User: What chemical problem does this binding site pose?

Reply: The target is an acyl carrier protein from Actinomycetes, one of the small proteins that hold growing acyl chains on a cofactor attached to a serine. Its site is a greasy patch in an acidic surround. Leu18, Ile41 and Val44 offer hydrophobic surface, while Glu19, Asp42, Asp45, Glu48 and Glu51 supply negative charge. A binder has to bury nonpolar groups against the first set and answer the charge of the second.

User: Here are the sequences I have.
Target: MDRNLIRERVVAMLSETLEIPQEELSDEQIDLRDDLGMTSIDFVDLIELLEGHLGRTVNPEELVDVRTIGDAVDLVIALLSSDTIAPGNA
Starting binder: SELSEAQWERVEAKLQEFAEAAGDGDVDAIEDVYFEDQRKDPMPREEARAIRRQLRRLRRAARAQ

Predicted structure:
């Protein structure tokens, strides 16, 4: 899946979770906790929304290294690569 | 999907219960009470999500003051 498409979807999920317009979330260097004020309840909501989009459970421990929007995009790419890509064709 | 009237009544009652248990504490204290409660007595997922949405809005309102 194209990284730009994944970023658009991550931004949409953050926008829905935090109720912030998507245009405010364009910089991948934005820090989720320090810049957007996310707390544990926001991460729970984000995880639940992500689970719905991926069709699988997501452990909160998988987000432990996620600091920025860019980190969230990279996480989603990793999750999609480990679950949905069949061997032999990428 | 939208919560029923009965579900909203349970959400509001639980939110009030958490606010009362937090006492003079701020939204952080209410969130702590929420997580402790959910560990012991989890709500249905849709209702818990509604609680978290209300806590987020309460925090936003507190920051605007």
């Amino acid at each position: 899946m194209d990284r730009n498409l994944i970023r658009e979807r991550v931004v949409a999920m953050l926008s829905e979770t935090l109720e912030i317009p998507q245009e405010e979330l364009s910089d991948e260097q934005i820090d989720l906790r320090d810049d957007l004020g996310m707390t544990s309840i926001d991460f729970v909501d984000l995880i639940e929304l992500l689970e719905g989009h991926l069709g699988r459970t997501v452990n909160p421990e998988e987000l432990v290294d996620v600091r920025t929007i860019g980190d969230a995009v990279d996480l989603v790419i990793a999750l999609l690569s480990s679950d949905t890509i069949a061997p032999g064709n990428a | 999907s939208e919560l029923s009237e009965a579900q909203w009544e349970r959400v509001e009652a639980k939110l009030q219960e958490f606010a009362e248990a937090a006492g003079d504490g701020d939204v952080d204290a209410i969130e702590d009470v929420y997580f402790e409660d959910q560990r012991k007595d989890p709500m249905p997922r849709e209702e818990a999500r509604a609680i978290r949405r209300q806590l987020r809005r309460l925090r936003r309102a507190a920051r605007a003051q």
How does this 65-residue minibinder approach the site, and how firm is the evidence?

Reply: Everything here, structures and binding effects alike, is inferred by computation; none of it has been observed in an experiment. In the starting model, the binder's helix 3 lays a row of arginines along the target's acidic residues, and its helix 2 brings Glu31 and Phe35 to Thr39, Ser40, Ile41 and Val44. Each mutant below is compared with the parent sequence, meaning the best design so far.

User: Begin with Leu55→Val, in the middle of helix 3. What does trimming that side chain do?

Reply: Predicted binding is improved, so Val55 joins the parent sequence. Leu55 packs against the target's Ile41, and the smaller Val55 still does. Elsewhere, the binder's Tyr34 gains packing on Ile41, while Arg60 loses its salt bridge with Glu19. One plausible reading is that a slimmer residue 55 leaves more of Ile41 for Tyr34.

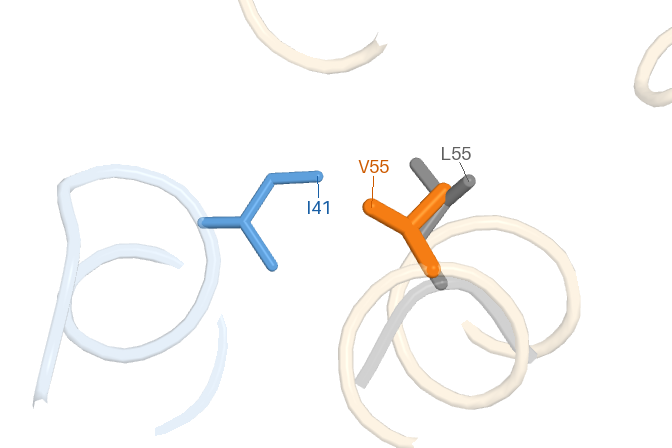
Leu55→Val, with the old side chain in gray, the new one in orange and the target's Ile41 in blue. Each close-up shows one of several predicted models, with close polar atoms joined by dashes; the text counts only contacts that most of the models share.

User: On that new parent, consider Arg60→Tyr, near the end of helix 3. It trades a charge for an aromatic ring.

Reply: This swap is predicted to be beneficial, and Tyr60 is carried forward. Arg60 hydrogen-bonds to the backbone of the target's Leu18. Tyr60 keeps that bond and also packs on the Leu18 side chain. The likely gain is nonpolar contact from the ring, which suits a leucine better than a charged group does.

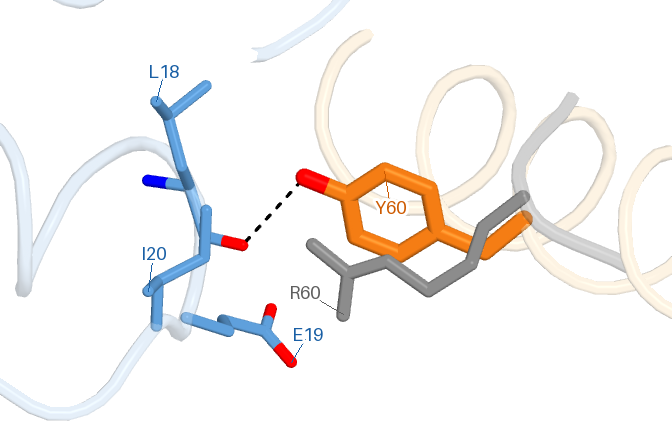
Arg60→Tyr beside the target's Leu18, Glu19 and Ile20.

User: Next is Phe35→Tyr in helix 2, which adds just one hydroxyl.

Reply: Predicted binding is sharply reduced, and Phe35 stays. In the parent sequence, Phe35 packs on Ser40, Ile41 and Val44 of the target. The model can't place the Tyr35 mutant with confidence, so there are no reliable new contacts to compare. The hydroxyl probably carries a cost in a spot where the ring is pressed against nonpolar side chains.

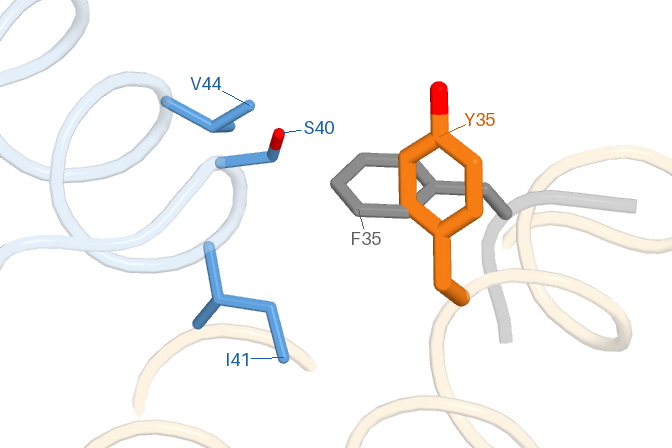
Phe35→Tyr, with the target's Ser40, Ile41 and Val44.

User: What about Arg63→Lys, close to the binder's C-terminus? The positive charge is kept.

Reply: It is predicted to be strongly deleterious, and the parent sequence is unchanged. Arg63 hydrogen-bonds to the backbone of the target's Gly37 and packs against that residue. Lys63 loses the bond and only grazes the glycine. Farther away, the binder's Arg45 also drops its salt bridge with Glu48. Charge alone seems not to replace what arginine does here.

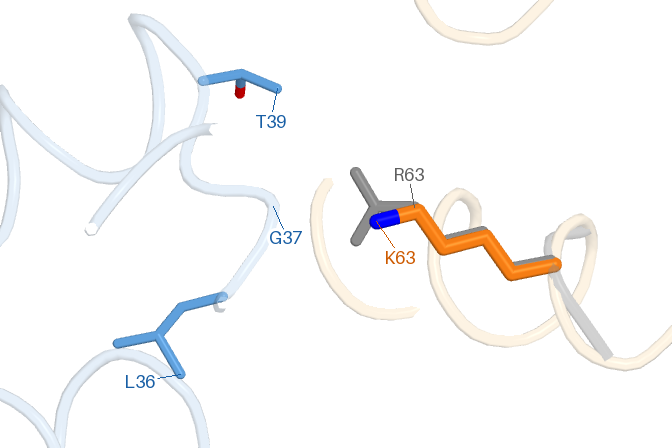
Arg63→Lys near the target's Leu36, Gly37 and Thr39.

User: Glu31 in helix 2 is an acid on a binder facing an acidic target. Suppose it is reversed, Glu31→Arg.

Reply: The predicted loss is large, and Glu31 is kept. It hydrogen-bonds to the target's Thr39 and packs on Ile41, so it is doing local work despite its charge. With Arg31 the predicted complex is no longer trustworthy, which leaves the fate of those contacts unknown. The longer, oppositely charged side chain may simply not fit the role.

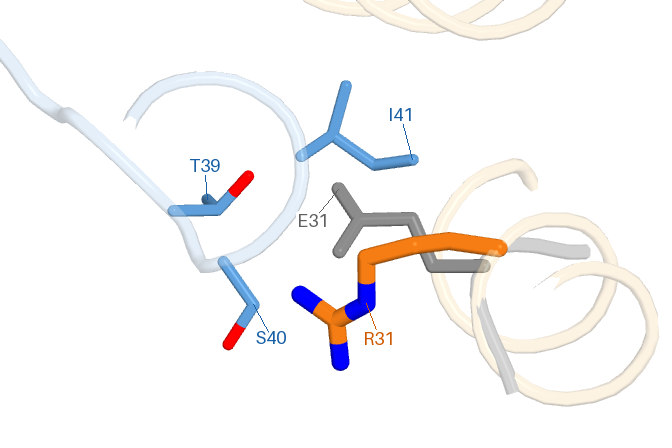
Glu31→Arg, laid onto the earlier design's pose, with the target's Thr39, Ser40 and Ile41.

User: And the other basic option at that position, Glu31→Lys?

Reply: Predicted binding again falls steeply, so this mutant is dropped too. The contacts at stake are the same, the hydrogen bond to Thr39 and the packing on Ile41, and again the model settles on no dependable arrangement. Lysine is slimmer than arginine, so bulk at the end of the side chain is unlikely to be the whole problem.

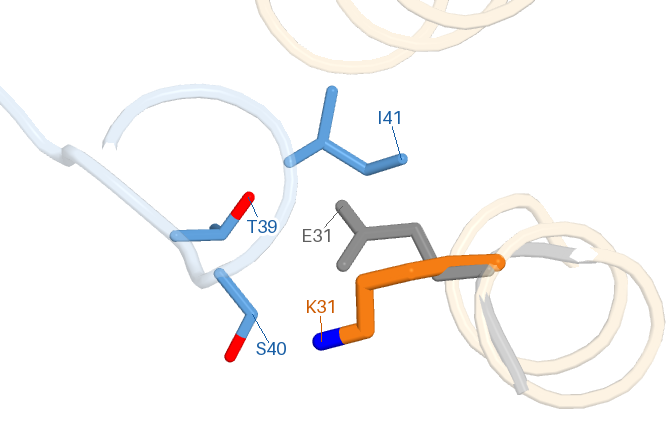
Glu31→Lys, laid onto the earlier design's pose, with the target's Thr39, Ser40 and Ile41.

User: Move to the center of helix 3, with Arg52→Asn. That side chain is shorter and uncharged.

Reply: This one is predicted to be highly deleterious, and Arg52 remains. Arg52 packs on the target's Ile41, Val44 and Asp45 and forms salt bridges with Asp45 and Glu48. Asparagine has no charge to offer either acid and less length to cover the hydrophobic residues. That fits the result, although the mutant's own pose is too uncertain to inspect.

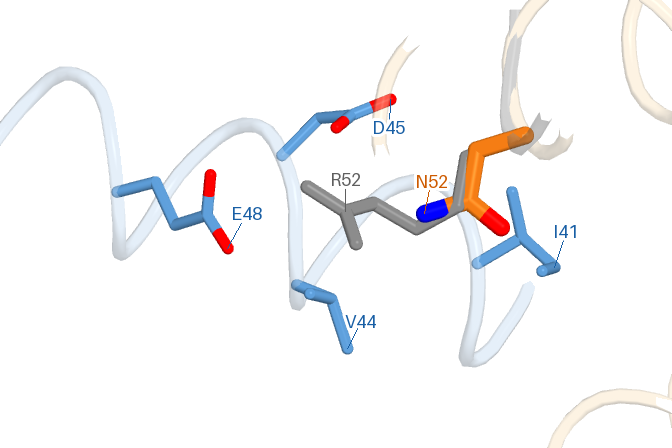
Arg52→Asn, laid onto the earlier design's pose, with the target's Ile41, Val44, Asp45 and Glu48.

User: Tyr34 came into contact with Ile41 after the first swap. Would a larger aromatic, Tyr34→Trp, do more there?

Reply: No, predicted binding is much reduced, and Tyr34 stays in the parent sequence. Tyr34 packs on the target's Ile41, but the Trp34 mutant gives no pose that can be relied on. Tryptophan's extra size may be more than this contact can accommodate, though without a firm model that is only a guess.

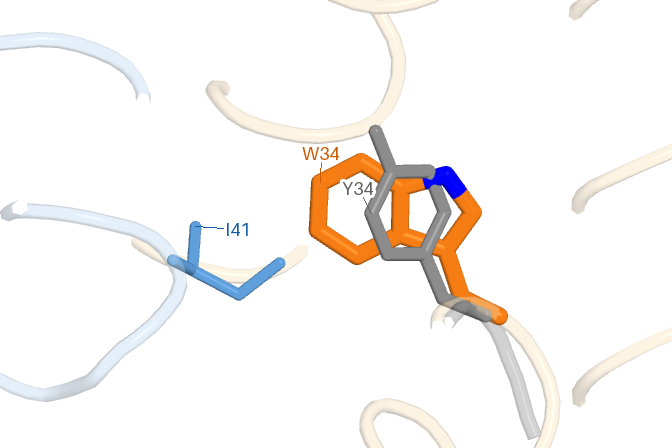
Tyr34→Trp, laid onto the earlier design's pose, with the target's Ile41.

User: Back to helix 2 for Glu31→Tyr, an uncharged residue that could still form a hydrogen bond.

Reply: The swap is predicted to be severely deleterious, and Glu31 holds its place. Tyrosine could in principle address both Thr39 and Ile41, yet the model finds no arrangement it trusts. Since this mutant adds no positive charge, charge reversal can't be the general explanation at position 31. What Arg, Lys and Tyr share is the loss of glutamate's compact acidic group.

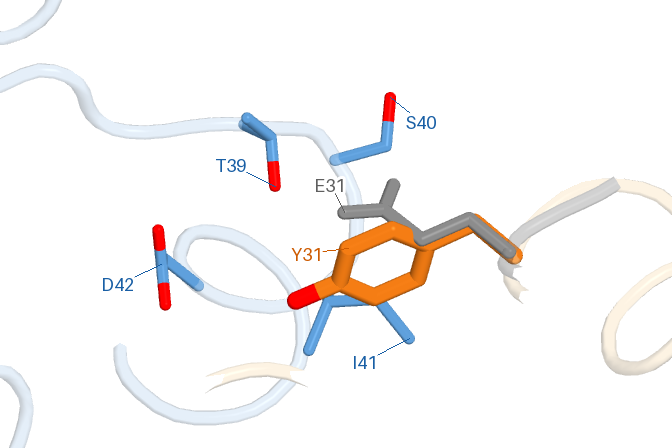
Glu31→Tyr, laid onto the earlier design's pose, with the target's Thr39, Ser40, Ile41 and Asp42.

User: In helix 3, how does Arg49→Lys fare, again keeping the charge?

Reply: Predicted binding is reduced, though less drastically than in several other mutants, and Arg49 is retained. It forms a salt bridge with the target's Glu48. Lys49 loses that partner and makes only slight contact with Asp45. Lysine's shorter reach is a reasonable suspect.

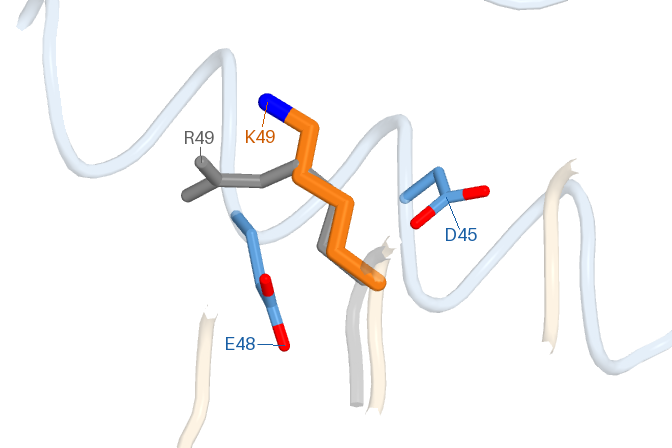
Arg49→Lys, with the target's Asp45 and Glu48.

User: Asparagine removed the charge at position 52. Does Arg52→Lys, which keeps it, behave differently?

Reply: It does not: the predicted drop is large here as well, and the parent sequence stands. Arg52 both packs on Ile41, Val44 and Asp45 and pairs with Asp45 and Glu48. The lysine mutant has no reliable pose, so which contacts fail can't be said. Together with asparagine, it suggests that a positive charge by itself isn't enough here.

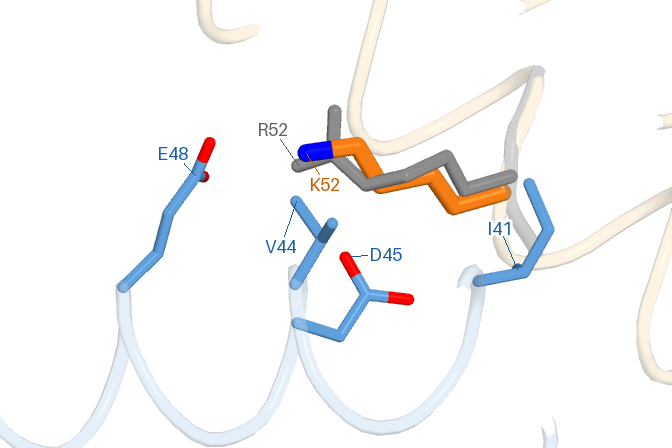
Arg52→Lys, laid onto the earlier design's pose, with the target's Ile41, Val44, Asp45 and Glu48.

User: One turn along the helix, try Arg56→Lys.

Reply: This is predicted to be markedly deleterious, and Arg56 stays. Yet Lys56 keeps most of its partners: the hydrogen bond to the backbone of the target's Thr17 and the salt bridges with Asp42 and Asp45. Its packing moves from Leu18 to Ile41, and the neighboring Arg57 loses its salt bridge with Glu19. Those shifts look too modest to account fully for so large a drop.

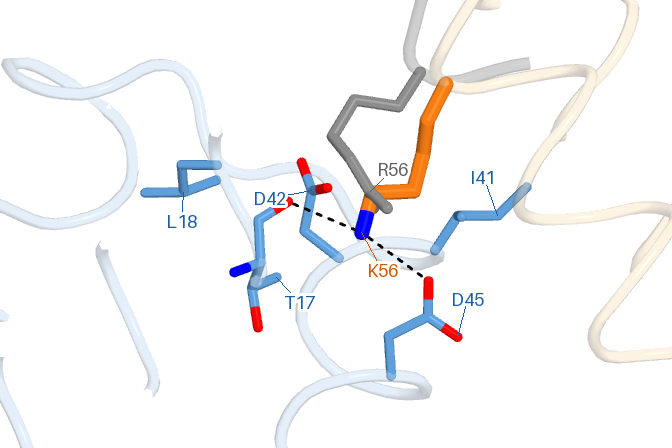
Arg56→Lys, with the target's Thr17, Leu18, Ile41, Asp42 and Asp45.

User: Now a residue away from the interface, Ala21→Glu in helix 1.

Reply: Predicted binding is heavily reduced, and Ala21 is kept. Ala21 has no steady contact with the target, and the Glu21 mutant has no dependable pose, so the contacts don't explain the result. Added negative charge on a binder for an acidic target is one possible factor.

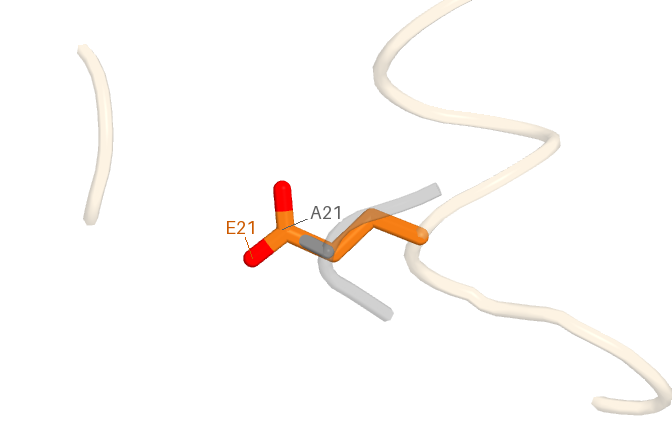
Ala21→Glu, where no target residue lies close enough to be drawn.

User: Arg53→Lys is another charge-preserving swap in helix 3. What happens there?

Reply: Predicted binding is essentially unchanged, so the parent sequence keeps Arg53. That arginine makes only marginal contact with the target's Glu16, Glu19 and Asp45, and Lys53 touches Glu19 and Asp45 just as lightly. With so little resting on the side chain, a neutral result is unsurprising.

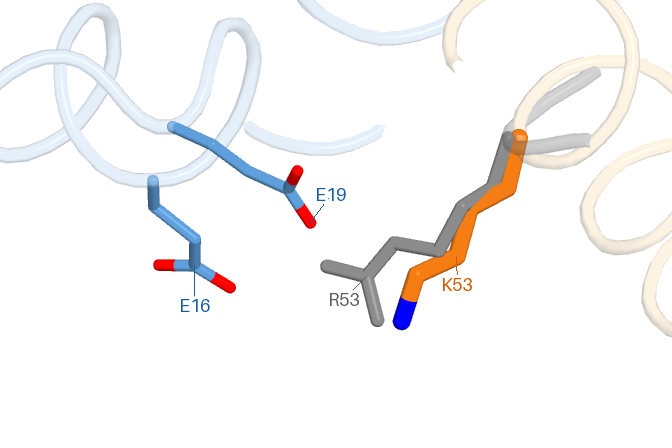
Arg53→Lys, with the target's Glu16 and Glu19.

User: What if position 31 turns purely hydrophobic, with Glu31→Ile facing the target's Ile41?

Reply: Another large predicted loss, and Glu31 remains. Isoleucine could suit Ile41 but can't hydrogen-bond to Thr39 through its side chain, and the mutant's pose isn't reliable. Basic, aromatic and aliphatic replacements have now all failed in the predictions, consistent with a specific need for glutamate's polar group.

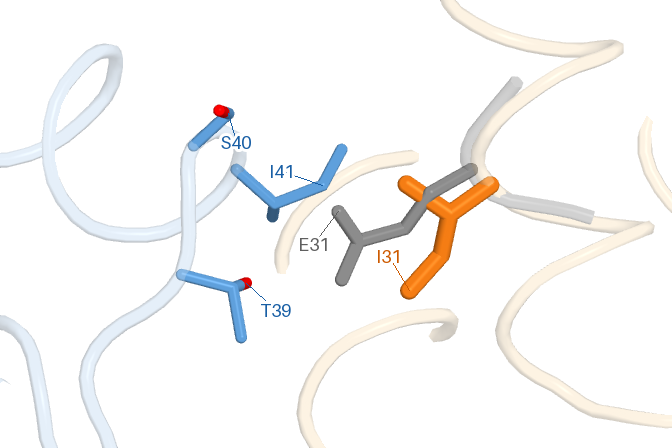
Glu31→Ile, laid onto the earlier design's pose, with the target's Thr39, Ser40 and Ile41.

User: And Arg57→Met in helix 3, which gives up a positive charge near the target's Glu19?

Reply: It is predicted to be beneficial, and Met57 enters the parent sequence. Arg57 forms a salt bridge with Glu19, whereas Met57 scarcely meets that residue. The direct contacts therefore don't explain the gain; they show only that this salt bridge is dispensable in the predictions.

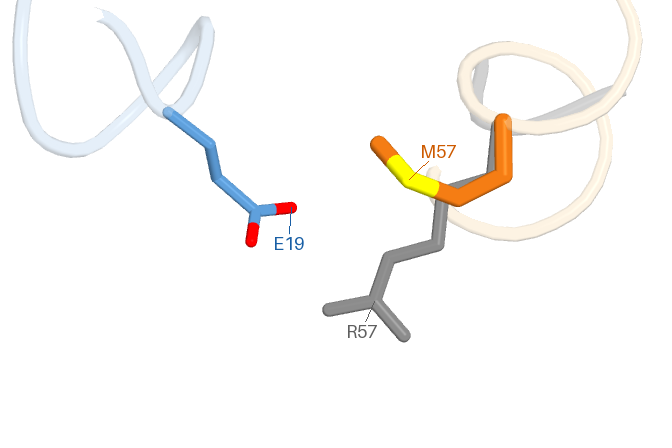
Arg57→Met, with the target's Glu19.

User: Which design comes out best overall?

Reply: The one carrying Leu55→Val/Arg60→Tyr/Arg57→Met. Its predicted binding is far better than the starting design's, and its interface is modelled with confidence. In it, Arg53 now packs on Glu19 and pairs with it, so that acid still has a basic partner.
Final binder: SELSEAQWERVEAKLQEFAEAAGDGDVDAIEDVYFEDQRKDPMPREEARAIRRQVRMLRYAARAQ

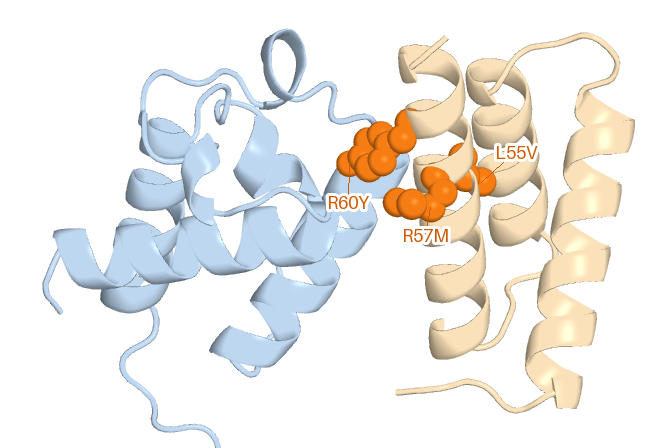
The whole final complex, with the target in pale blue, the binder in pale orange and the side chains that differ from the start as orange spheres.

User: So what does this target want from a binder?

Reply: The predictions favor a nonpolar center ringed by well-placed arginines. At the center, Phe35 should stay a plain phenyl ring against Ser40, Ile41 and Val44, Tyr34 should not grow to tryptophan, and a small Val55 suits Ile41. Glu31 is the exception to the basic pattern: it serves Thr39 and Ile41, and none of its four replacements is tolerated.

Around that center, arginine is favored over lysine at 49, 52, 56 and 63, facing Glu48, the Ile41/Val44/Asp45/Glu48 cluster, the Thr17/Leu18/Asp42/Asp45 region and Gly37 respectively. Position 53 accepts either. Near Leu18 and Glu19 more charge isn't automatically better, since Tyr60 and Met57 are each predicted to improve on arginine. What to avoid is treating lysine as a free substitute for arginine, adding polarity at Phe35, or assuming that a residue without target contacts, such as Ala21, can be changed safely.